# Designing a nanobody against a bacterial DUF1801 domain-containing protein

Target, the DUF1801 domain-containing protein: MQTNPKVDEFMDELEHPLKEELQVVRRIILEANPKMTEDIKWGGPTFSYGKNMATLTVRTKKFVHLFFQEGASIKDNSGLLDGDAEHVRVARFHSMEEVEEKKDDLVAVVEEFVRMQEAE

Starting nanobody, numbered sequentially along its chain: QVQLVETGGGSVQAGDSLTLSCAASERISSFYFMGWYRQVPGKEREPVAALDYRGSSANYADSVEGRFTISRDNAKNTMYLRMSSLKPEDTAVYYCAAYLLTRRGNILDYWGQGTQVTVSS

Modelled complex:
């Protein structure tokens, strides 16, 4: 796993009550596939493989909020990706315990996204 | 109910510039995210450009980067897409989209009706 210094700096400067949980979610995504990249876009850490997959939004302080702009297209059997919007989905993590509980589901979502991009 | 209305579409020649506007019925500073999408008939809708809630970070599709600029005017409740150096492959229906983040962390998305842009060679 290799991190982007821009994201490292953003996270170093960030004041957020769930900063440690944000960092763990970030690591889970990057470790799920070594080809995943990160950058600062949309006001937060954004993860991509070919296309943008998801952004950690830092505006919400009560939970870790992961925003999937085209999340409706990602097959997810676990219910991790929540919402009824035409395109967007979100994942929420309220504590480190919830991050650990949902880790395998998040890895599966990342793997499905990568598979979709490689099939294009 | 949030309403989005696109204007500024039309027919132009390759190399021309055109500016699209998206007027919102709610304060645009309330949206988590606003952006432009486009769709060629028979193809999937694709993202073109977007701004975050602060209006300070813009993202562009690779095919338009350097040619298109997204901006907003909070006082007029309007988002803009300035398109320069237009190419025939930019021909599409352009949609404005806005995303409201609720206190519970749900996303509500709103879409305009679309405006046609046609670029002749």
């Amino acid at each position: 796993m290799q991190t982007n210094p821009k994201v490292d700096e953003f996270m170093d400067e960030l004041e957020h009550p769930l900063k440690e949980e944000l960092q763990v979610v970030r690591r889970i995504i990057l470790e799920a596939n070594p080809k995943m990249t990160e950058d600062i876009k949309w006001g937060g850490p954004t993860f991509s493989y070919g296309k943008n997959m998801a952004t950690l939004t830092v505006r919400t302080k009560k939970f870790v909020h992961l925003f999937f702009q085209e999340g409706a297209s990602i097959k997810d059997n676990s219910g991790l990706l929540d919402g009824d919007a035409e395109h967007v989905r979100v994942a929420r993590f309220h504590s480190m315990e919830e991050v650990e509980e949902k880790k395998d589901d998040l890895v599966a979502v990342v793997e499905e996204f990568v598979r979709m991009q490689e099939a294009e | 109910q949030v309403q989005l209305v696109e204007t500024g579409g039309g027919s132009v020649q390759a190399g021309d510039s055109l500016t699209l506007s998206c007027a919102a019925s709610e304060r645009i500073s309330s949206f988590y995210f606003m952006g432009w999408y486009r769709q060629v008939p028979g193809k999937e809708r694709e993202p073109v450009a977007a701004l975050d809630y602060r209006g300070s970070s813009a993202n562009y599709a690779d095919s338009v980067e350097g040619r298109f600029t997204i901006s907003r005017d909070n006082a007029k409740n309007t988002m803009y897409l300035r398109m320069s150096s237009l190419k025939p492959e930019d021909t599409a229906v352009y949609y404005c989209a806005a995303y409201l983040l609720t206190r519970r962390g749900n996303i509500l998305d709103y879409w305009g009706q679309g405006t046609q842009v046609t670029v002749s060679s």

All structures and effects on binding described here are computed, not measured.

## Design 1

Problem: The nanobody's Gly105 backbone hydrogen-bonds to target His65 and Arg92, while its Asp109 touches target Ala85 and hydrogen-bonds to the Glu86 backbone. What follows from leucine in place of Gly105 and threonine in place of Asp109?

Solution: The pair is expected to reduce affinity greatly, so the starting nanobody remains the running best. No reliable binding pose emerges. Leucine may crowd a spot where glycine lets CDR3 approach closely, though either substitution could be responsible.

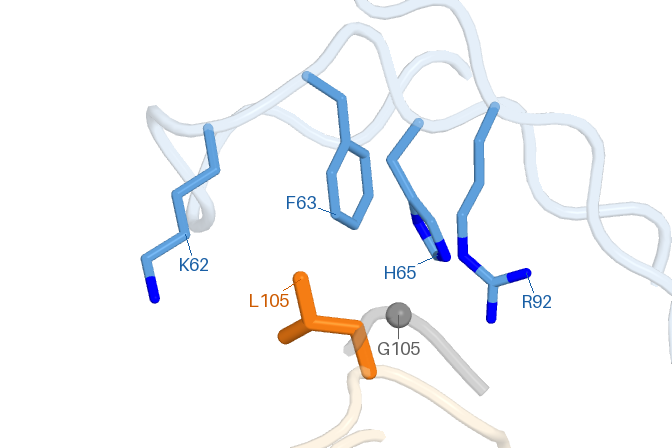
Leucine (orange) in place of Gly105 (gray), with target Phe63, His65 and Arg92 (blue). These views use one predicted model apiece and draw its polar contacts as dashes; some don't hold up in repeat predictions, and the text doesn't count them.

## Design 2

Problem: Binder Asp52 rests against target Trp42 and hydrogen-bonds to the Gly43 backbone; binder Asn106 hydrogen-bonds to target Arg92. How do tyrosine in place of Asp52 and phenylalanine in place of Asn106 fare?

Solution: They are expected to reduce affinity and are dropped. The complex cannot be modelled confidently, but bulky rings may suit these hydrogen-bonding sites poorly.

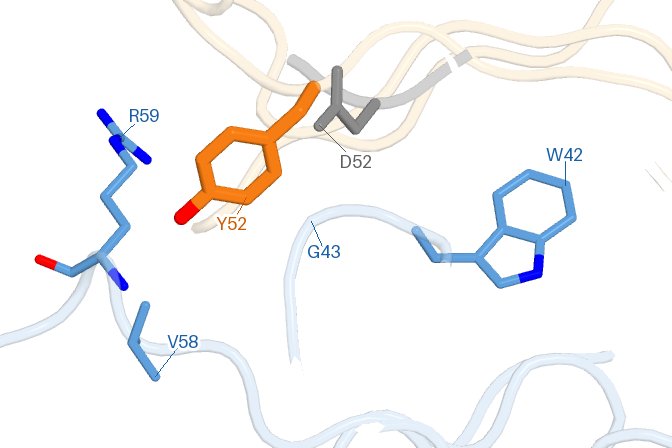
Tyrosine in place of Asp52, with target Trp42 and Gly43.

## Design 3

Problem: Binder Ser30 grazes target Arg59, and binder Asn59 lies against target Lys41 and Trp42. What comes of leucine in place of Ser30 and histidine in place of Asn59?

Solution: Affinity is expected to stay about level, and the running best stands. His59 keeps the same partners, while Leu30 finds no lasting one. Among other shifts, a salt bridge from binder Glu44 to target Lys51 replaces one from binder Arg45 to target Glu86, so gains and losses may cancel.

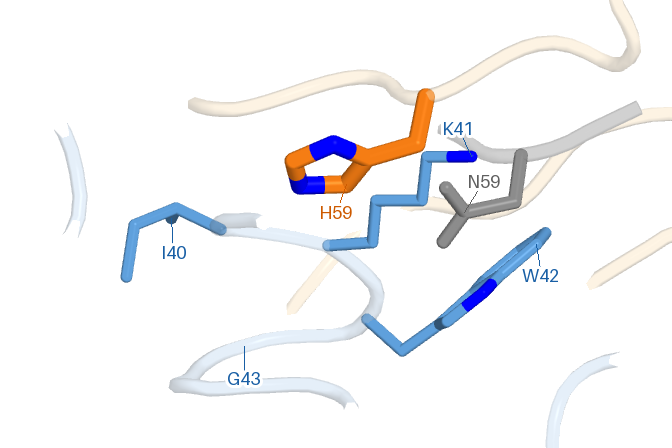
Histidine in place of Asn59, with target Lys41 and Trp42.

## Design 4

Problem: Binder Tyr32 contacts target Thr57 and Phe67, and binder Ile107 nestles against target Phe67, Val88 and Val90. What about arginine in place of Tyr32 and methionine in place of Ile107?

Solution: A large reduction in affinity is expected, so neither is kept. The pose is uncertain. Flexible methionine may fit the hydrophobic patch less snugly than branched isoleucine, but its effect is not isolated.

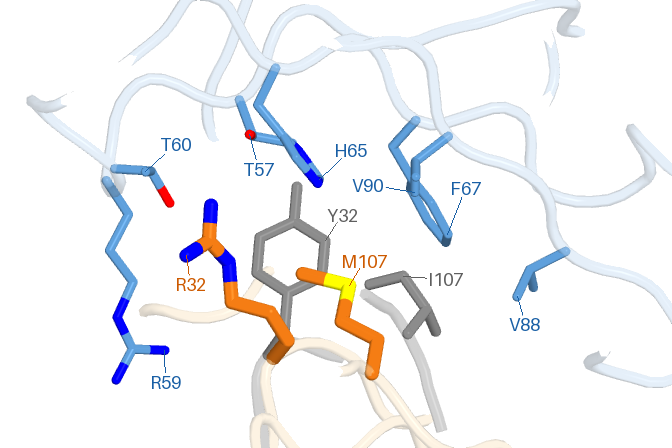
Methionine in place of Ile107 and arginine in place of Tyr32, overlaid on the earlier pose with target Thr57, Phe67, Val88 and Val90.

## Design 5

Problem: Binder Phe33 in CDR1 meets target Trp42, Phe67 and Gln69; binder Ala58 in CDR2 has no stable contact. What do methionine in place of Phe33 and threonine in place of Ala58 do?

Solution: They are expected to enhance affinity greatly, giving a new running best. Met33 keeps those partners, Thr58 brushes target Trp42, and binder Tyr32 gains a hydrogen bond to that tryptophan's backbone. A pliable methionine may let CDR1 settle closer, although threonine could also contribute.

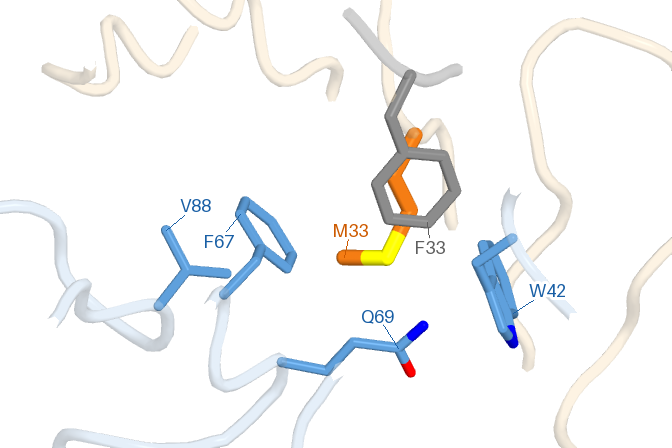
Methionine in place of Phe33, with target Trp42, Phe67 and Gln69.

## Design 6

Problem: Binder Met33 touches target Trp42, Phe67 and Gln69, while binder Ile107 touches target Phe67, Val88, Arg89 and Val90. What happens with phenylalanine in place of Met33 and leucine in place of Ile107?

Solution: This design is expected to reduce affinity sharply and is set aside. Phe33 adds target Val88 to its partners, but Leu107 loses target Arg89 and Val90. Leucine's different branching may leave the patch partly uncovered; restoring phenylalanine may also cost something.

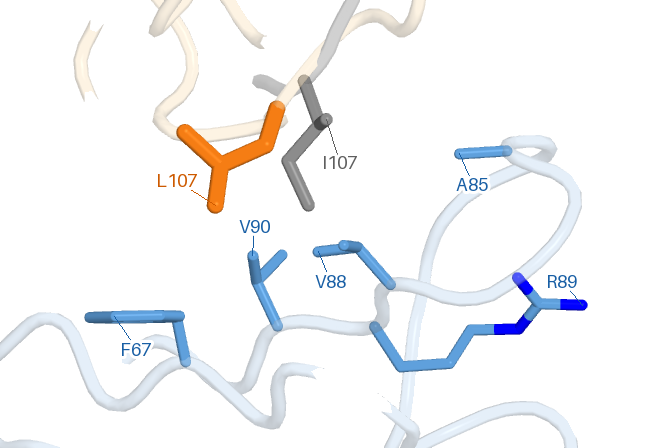
Leucine in place of Ile107, with target Phe67, Val88, Arg89 and Val90.

## Design 7

Problem: Binder Ser29 has no lasting contact, and binder Leu101 sits against target Thr57 and His65. What results from leucine in place of Ser29 and tryptophan in place of Leu101?

Solution: Much reduced affinity is expected, and both are discarded. Leu29 stays unengaged, while Trp101 meets target Arg59, Thr60 and His65. The nanobody shifts, and despite new contacts elsewhere, its Met33 leaves target Gln69 and its Arg45 loses the bridge to target Glu86. The large indole probably forces this rearrangement.

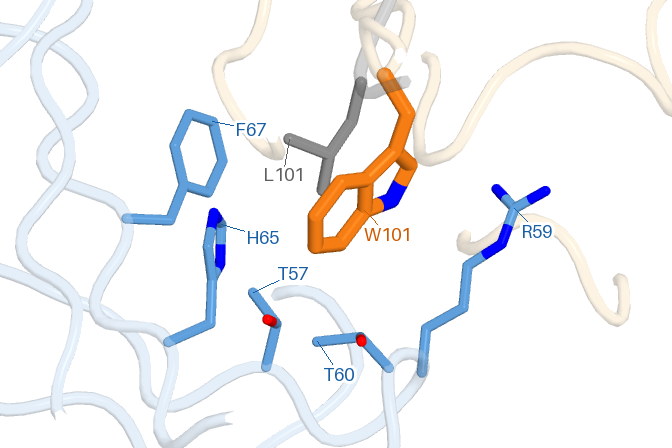
Tryptophan in place of Leu101, with target Thr57, Arg59, Thr60 and His65.

## Design 8

Problem: Binder Ser30 now lacks a steady partner; binder Tyr32 hydrogen-bonds to the target's Trp42 backbone and touches its Thr57 and Phe67. How do arginine in place of Ser30 and arginine in place of Tyr32 fare?

Solution: Together they are expected to enhance affinity, and both join the running best. Arg32 retains the hydrogen bond and the Phe67 contact, suggesting that its long stem and polar tip can stand in for tyrosine. Arg30 engages nothing consistently, and binder Gly105 loses its bond to target Arg92. These contacts do not explain the gain.

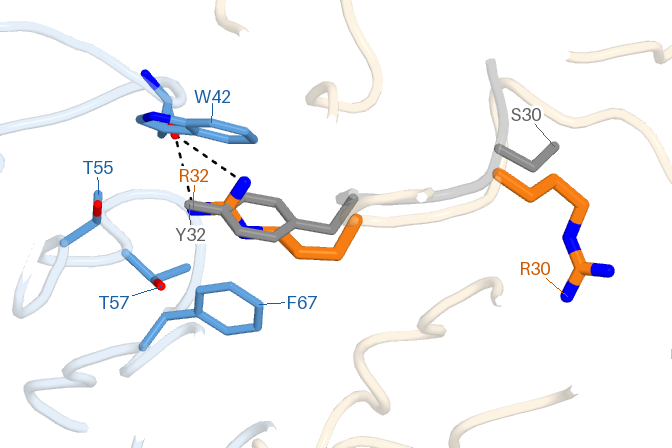
Arginine in place of both Tyr32 and Ser30, with target Trp42, Thr57 and Phe67.

## Design 9

Problem: Binder Tyr99 leans on target Val88, and binder Ile107 covers target Phe67, Val88 and Val90. What follows from phenylalanine in place of Tyr99 and leucine in place of Ile107?

Solution: Though conservative, these substitutions are expected to reduce affinity greatly and are not kept. No dependable pose is found. Leucine's second setback at position 107 suggests that shape matters there, but tyrosine's lost hydroxyl may count too.

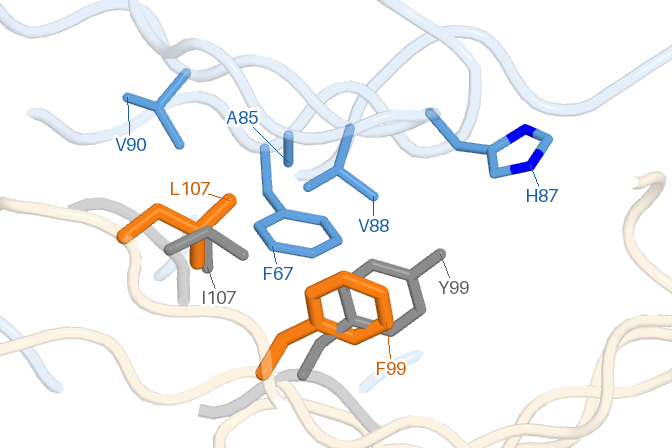
Leucine in place of Ile107 and phenylalanine in place of Tyr99, with target Phe67, Val88 and Val90.

## Design 10

Problem: Binder Tyr53 currently has no persistent contact, and binder Asn106 hydrogen-bonds to target Arg92. What comes of serine in place of Tyr53 and aspartate in place of Asn106?

Solution: Enhanced affinity is expected, and this becomes the running best. Asp106 forms a salt bridge with target Arg92, which plausibly outweighs repulsion from the target's nearby Asp82. Ser53 has no steady partner, while binder Arg32 now also presses against target Trp42. Either substitution may contribute.

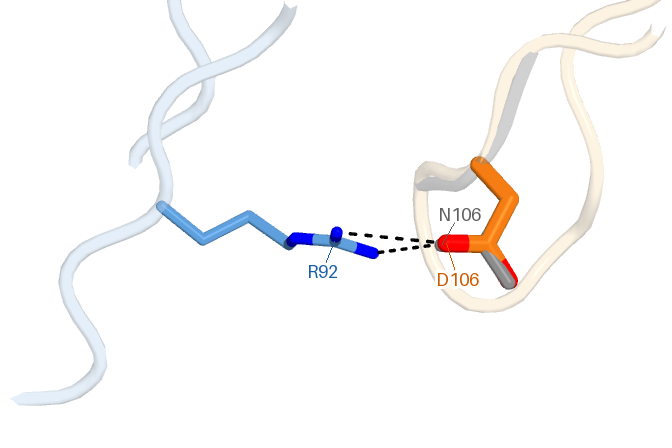
Aspartate in place of Asn106, with target Arg92.

## Design 11

Problem: Binder Asp52 touches target Trp42, and the binder's Gly105 backbone hydrogen-bonds to target His65. What about phenylalanine in place of Asp52 and asparagine in place of Gly105?

Solution: The running best stays, as the pair is expected to reduce affinity steeply. The nanobody cannot be placed reliably. Together with designs 1 and 2, this suggests that one or both positions have little spare room.

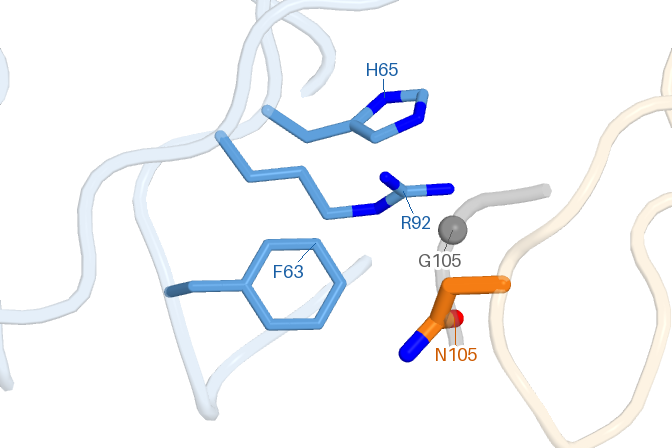
Asparagine in place of Gly105, with target Phe63, His65 and Arg92.

## Design 12

Problem: Binder Arg32 touches target Trp42 and Phe67, and binder Asp109 touches target Ala85; they hydrogen-bond to the target backbone at Trp42 and Glu86, respectively. What do asparagine in place of Arg32 and asparagine in place of Asp109 do?

Solution: They are expected to reduce affinity greatly and are dropped. Asn32 only skims target Arg59, and Asn109 only skims target Ala85 and Glu86. Both hydrogen bonds vanish, perhaps because asparagine is too short at 32 and a weaker acceptor at 109.

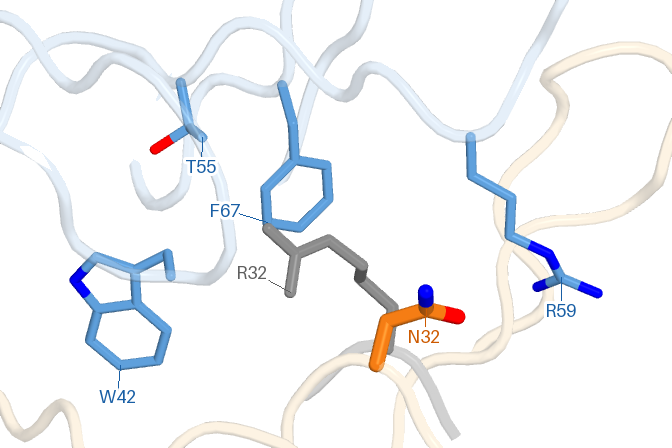
Asparagine in place of Arg32, with target Trp42, Arg59 and Phe67.

## Design 13

Problem: Binder Arg32 spans target Trp42 and Phe67, while binder Leu51 grazes that tryptophan. What happens with glycine in place of Arg32 and serine in place of Leu51?

Solution: A large reduction in affinity is expected, leaving the running best unchanged. Ser51 still grazes Trp42, but Gly32 holds no stable contact. The missing arginine side chain is the likelier cause, although serine could unsettle CDR2.

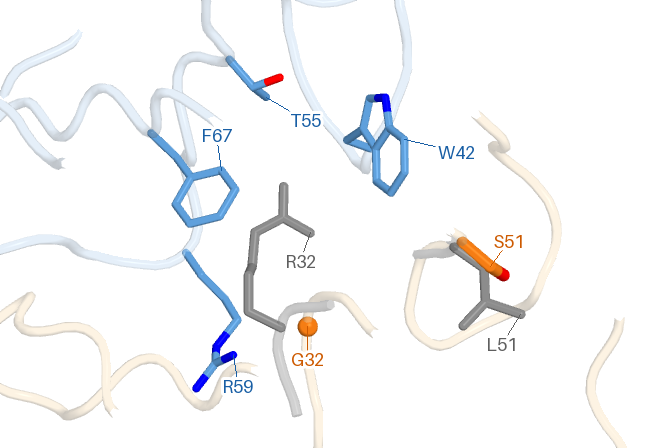
Glycine in place of Arg32 and serine in place of Leu51, with target Trp42 and Phe67.

## Design 14

Problem: Binder Arg32 contacts target Phe67 and Trp42, hydrogen-bonding to the latter's backbone; binder Ser53 has no regular partner. How do leucine in place of Arg32 and tyrosine in place of Ser53 fare?

Solution: The combination is expected to reduce affinity and is not adopted. Leu32 keeps Phe67 but loses Trp42, and Tyr53 meets target Arg59. Leucine seems to supply part of arginine's packing, but its side chain cannot hydrogen-bond.

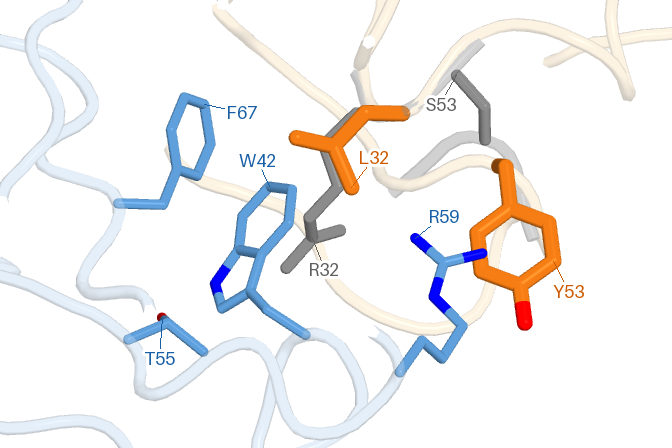
Leucine in place of Arg32 and tyrosine in place of Ser53, with target Trp42, Arg59 and Phe67.

## Design 15

Problem: Binder Asp106 pairs with target Arg92 near target Asp82, and binder Ile107 lies on target Phe67, Val88 and Val90. What results from arginine in place of Asp106 and phenylalanine in place of Ile107?

Solution: Greatly reduced affinity is expected, so neither is retained. No trustworthy pose emerges. The reversed charge probably repels Arg92, and the ring may overfill the hydrophobic patch.

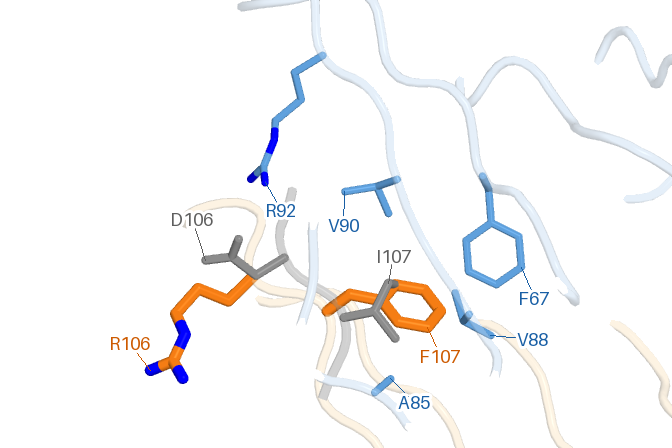
Phenylalanine in place of Ile107 and arginine in place of Asp106, overlaid on the earlier pose with target Phe67, Val88, Val90 and Arg92.

## What the predictions favor

Design 10 is the best overall and is expected to enhance affinity greatly over the start. It carries Arg30, Arg32, Met33, Ser53, Thr58 and Asp106.

Final sequence: QVQLVETGGGSVQAGDSLTLSCAASERISRFRMMGWYRQVPGKEREPVAALDSRGSSTNYADSVEGRFTISRDNAKNTMYLRMSSLKPEDTAVYYCAAYLLTRRGDILDYWGQGTQVTVSS

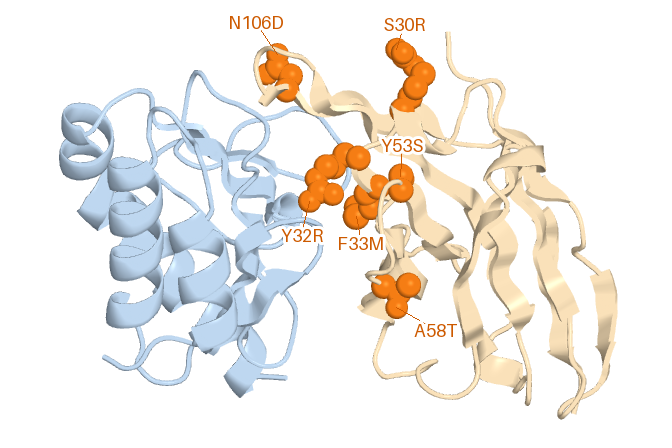
The final complex, with the target pale blue, the nanobody pale orange and its substituted side chains as orange spheres.

Because substitutions come in pairs, preferences at single positions are inferences. Against target Trp42 and Phe67, the predictions favor flexible methionine at binder position 33 and, at 32, a long side chain that both packs and hydrogen-bonds, such as arginine or tyrosine. In CDR3 they favor isoleucine at 107 on target Phe67, Val88 and Val90, glycine at 105 beside target His65, and aspartates at 106 and 109 for target Arg92 and the Glu86 backbone.

They disfavor added bulk at binder positions 52, 101 and 105, shorter side chains at 32, positive charge at 106, and leucine, methionine or phenylalanine at 107.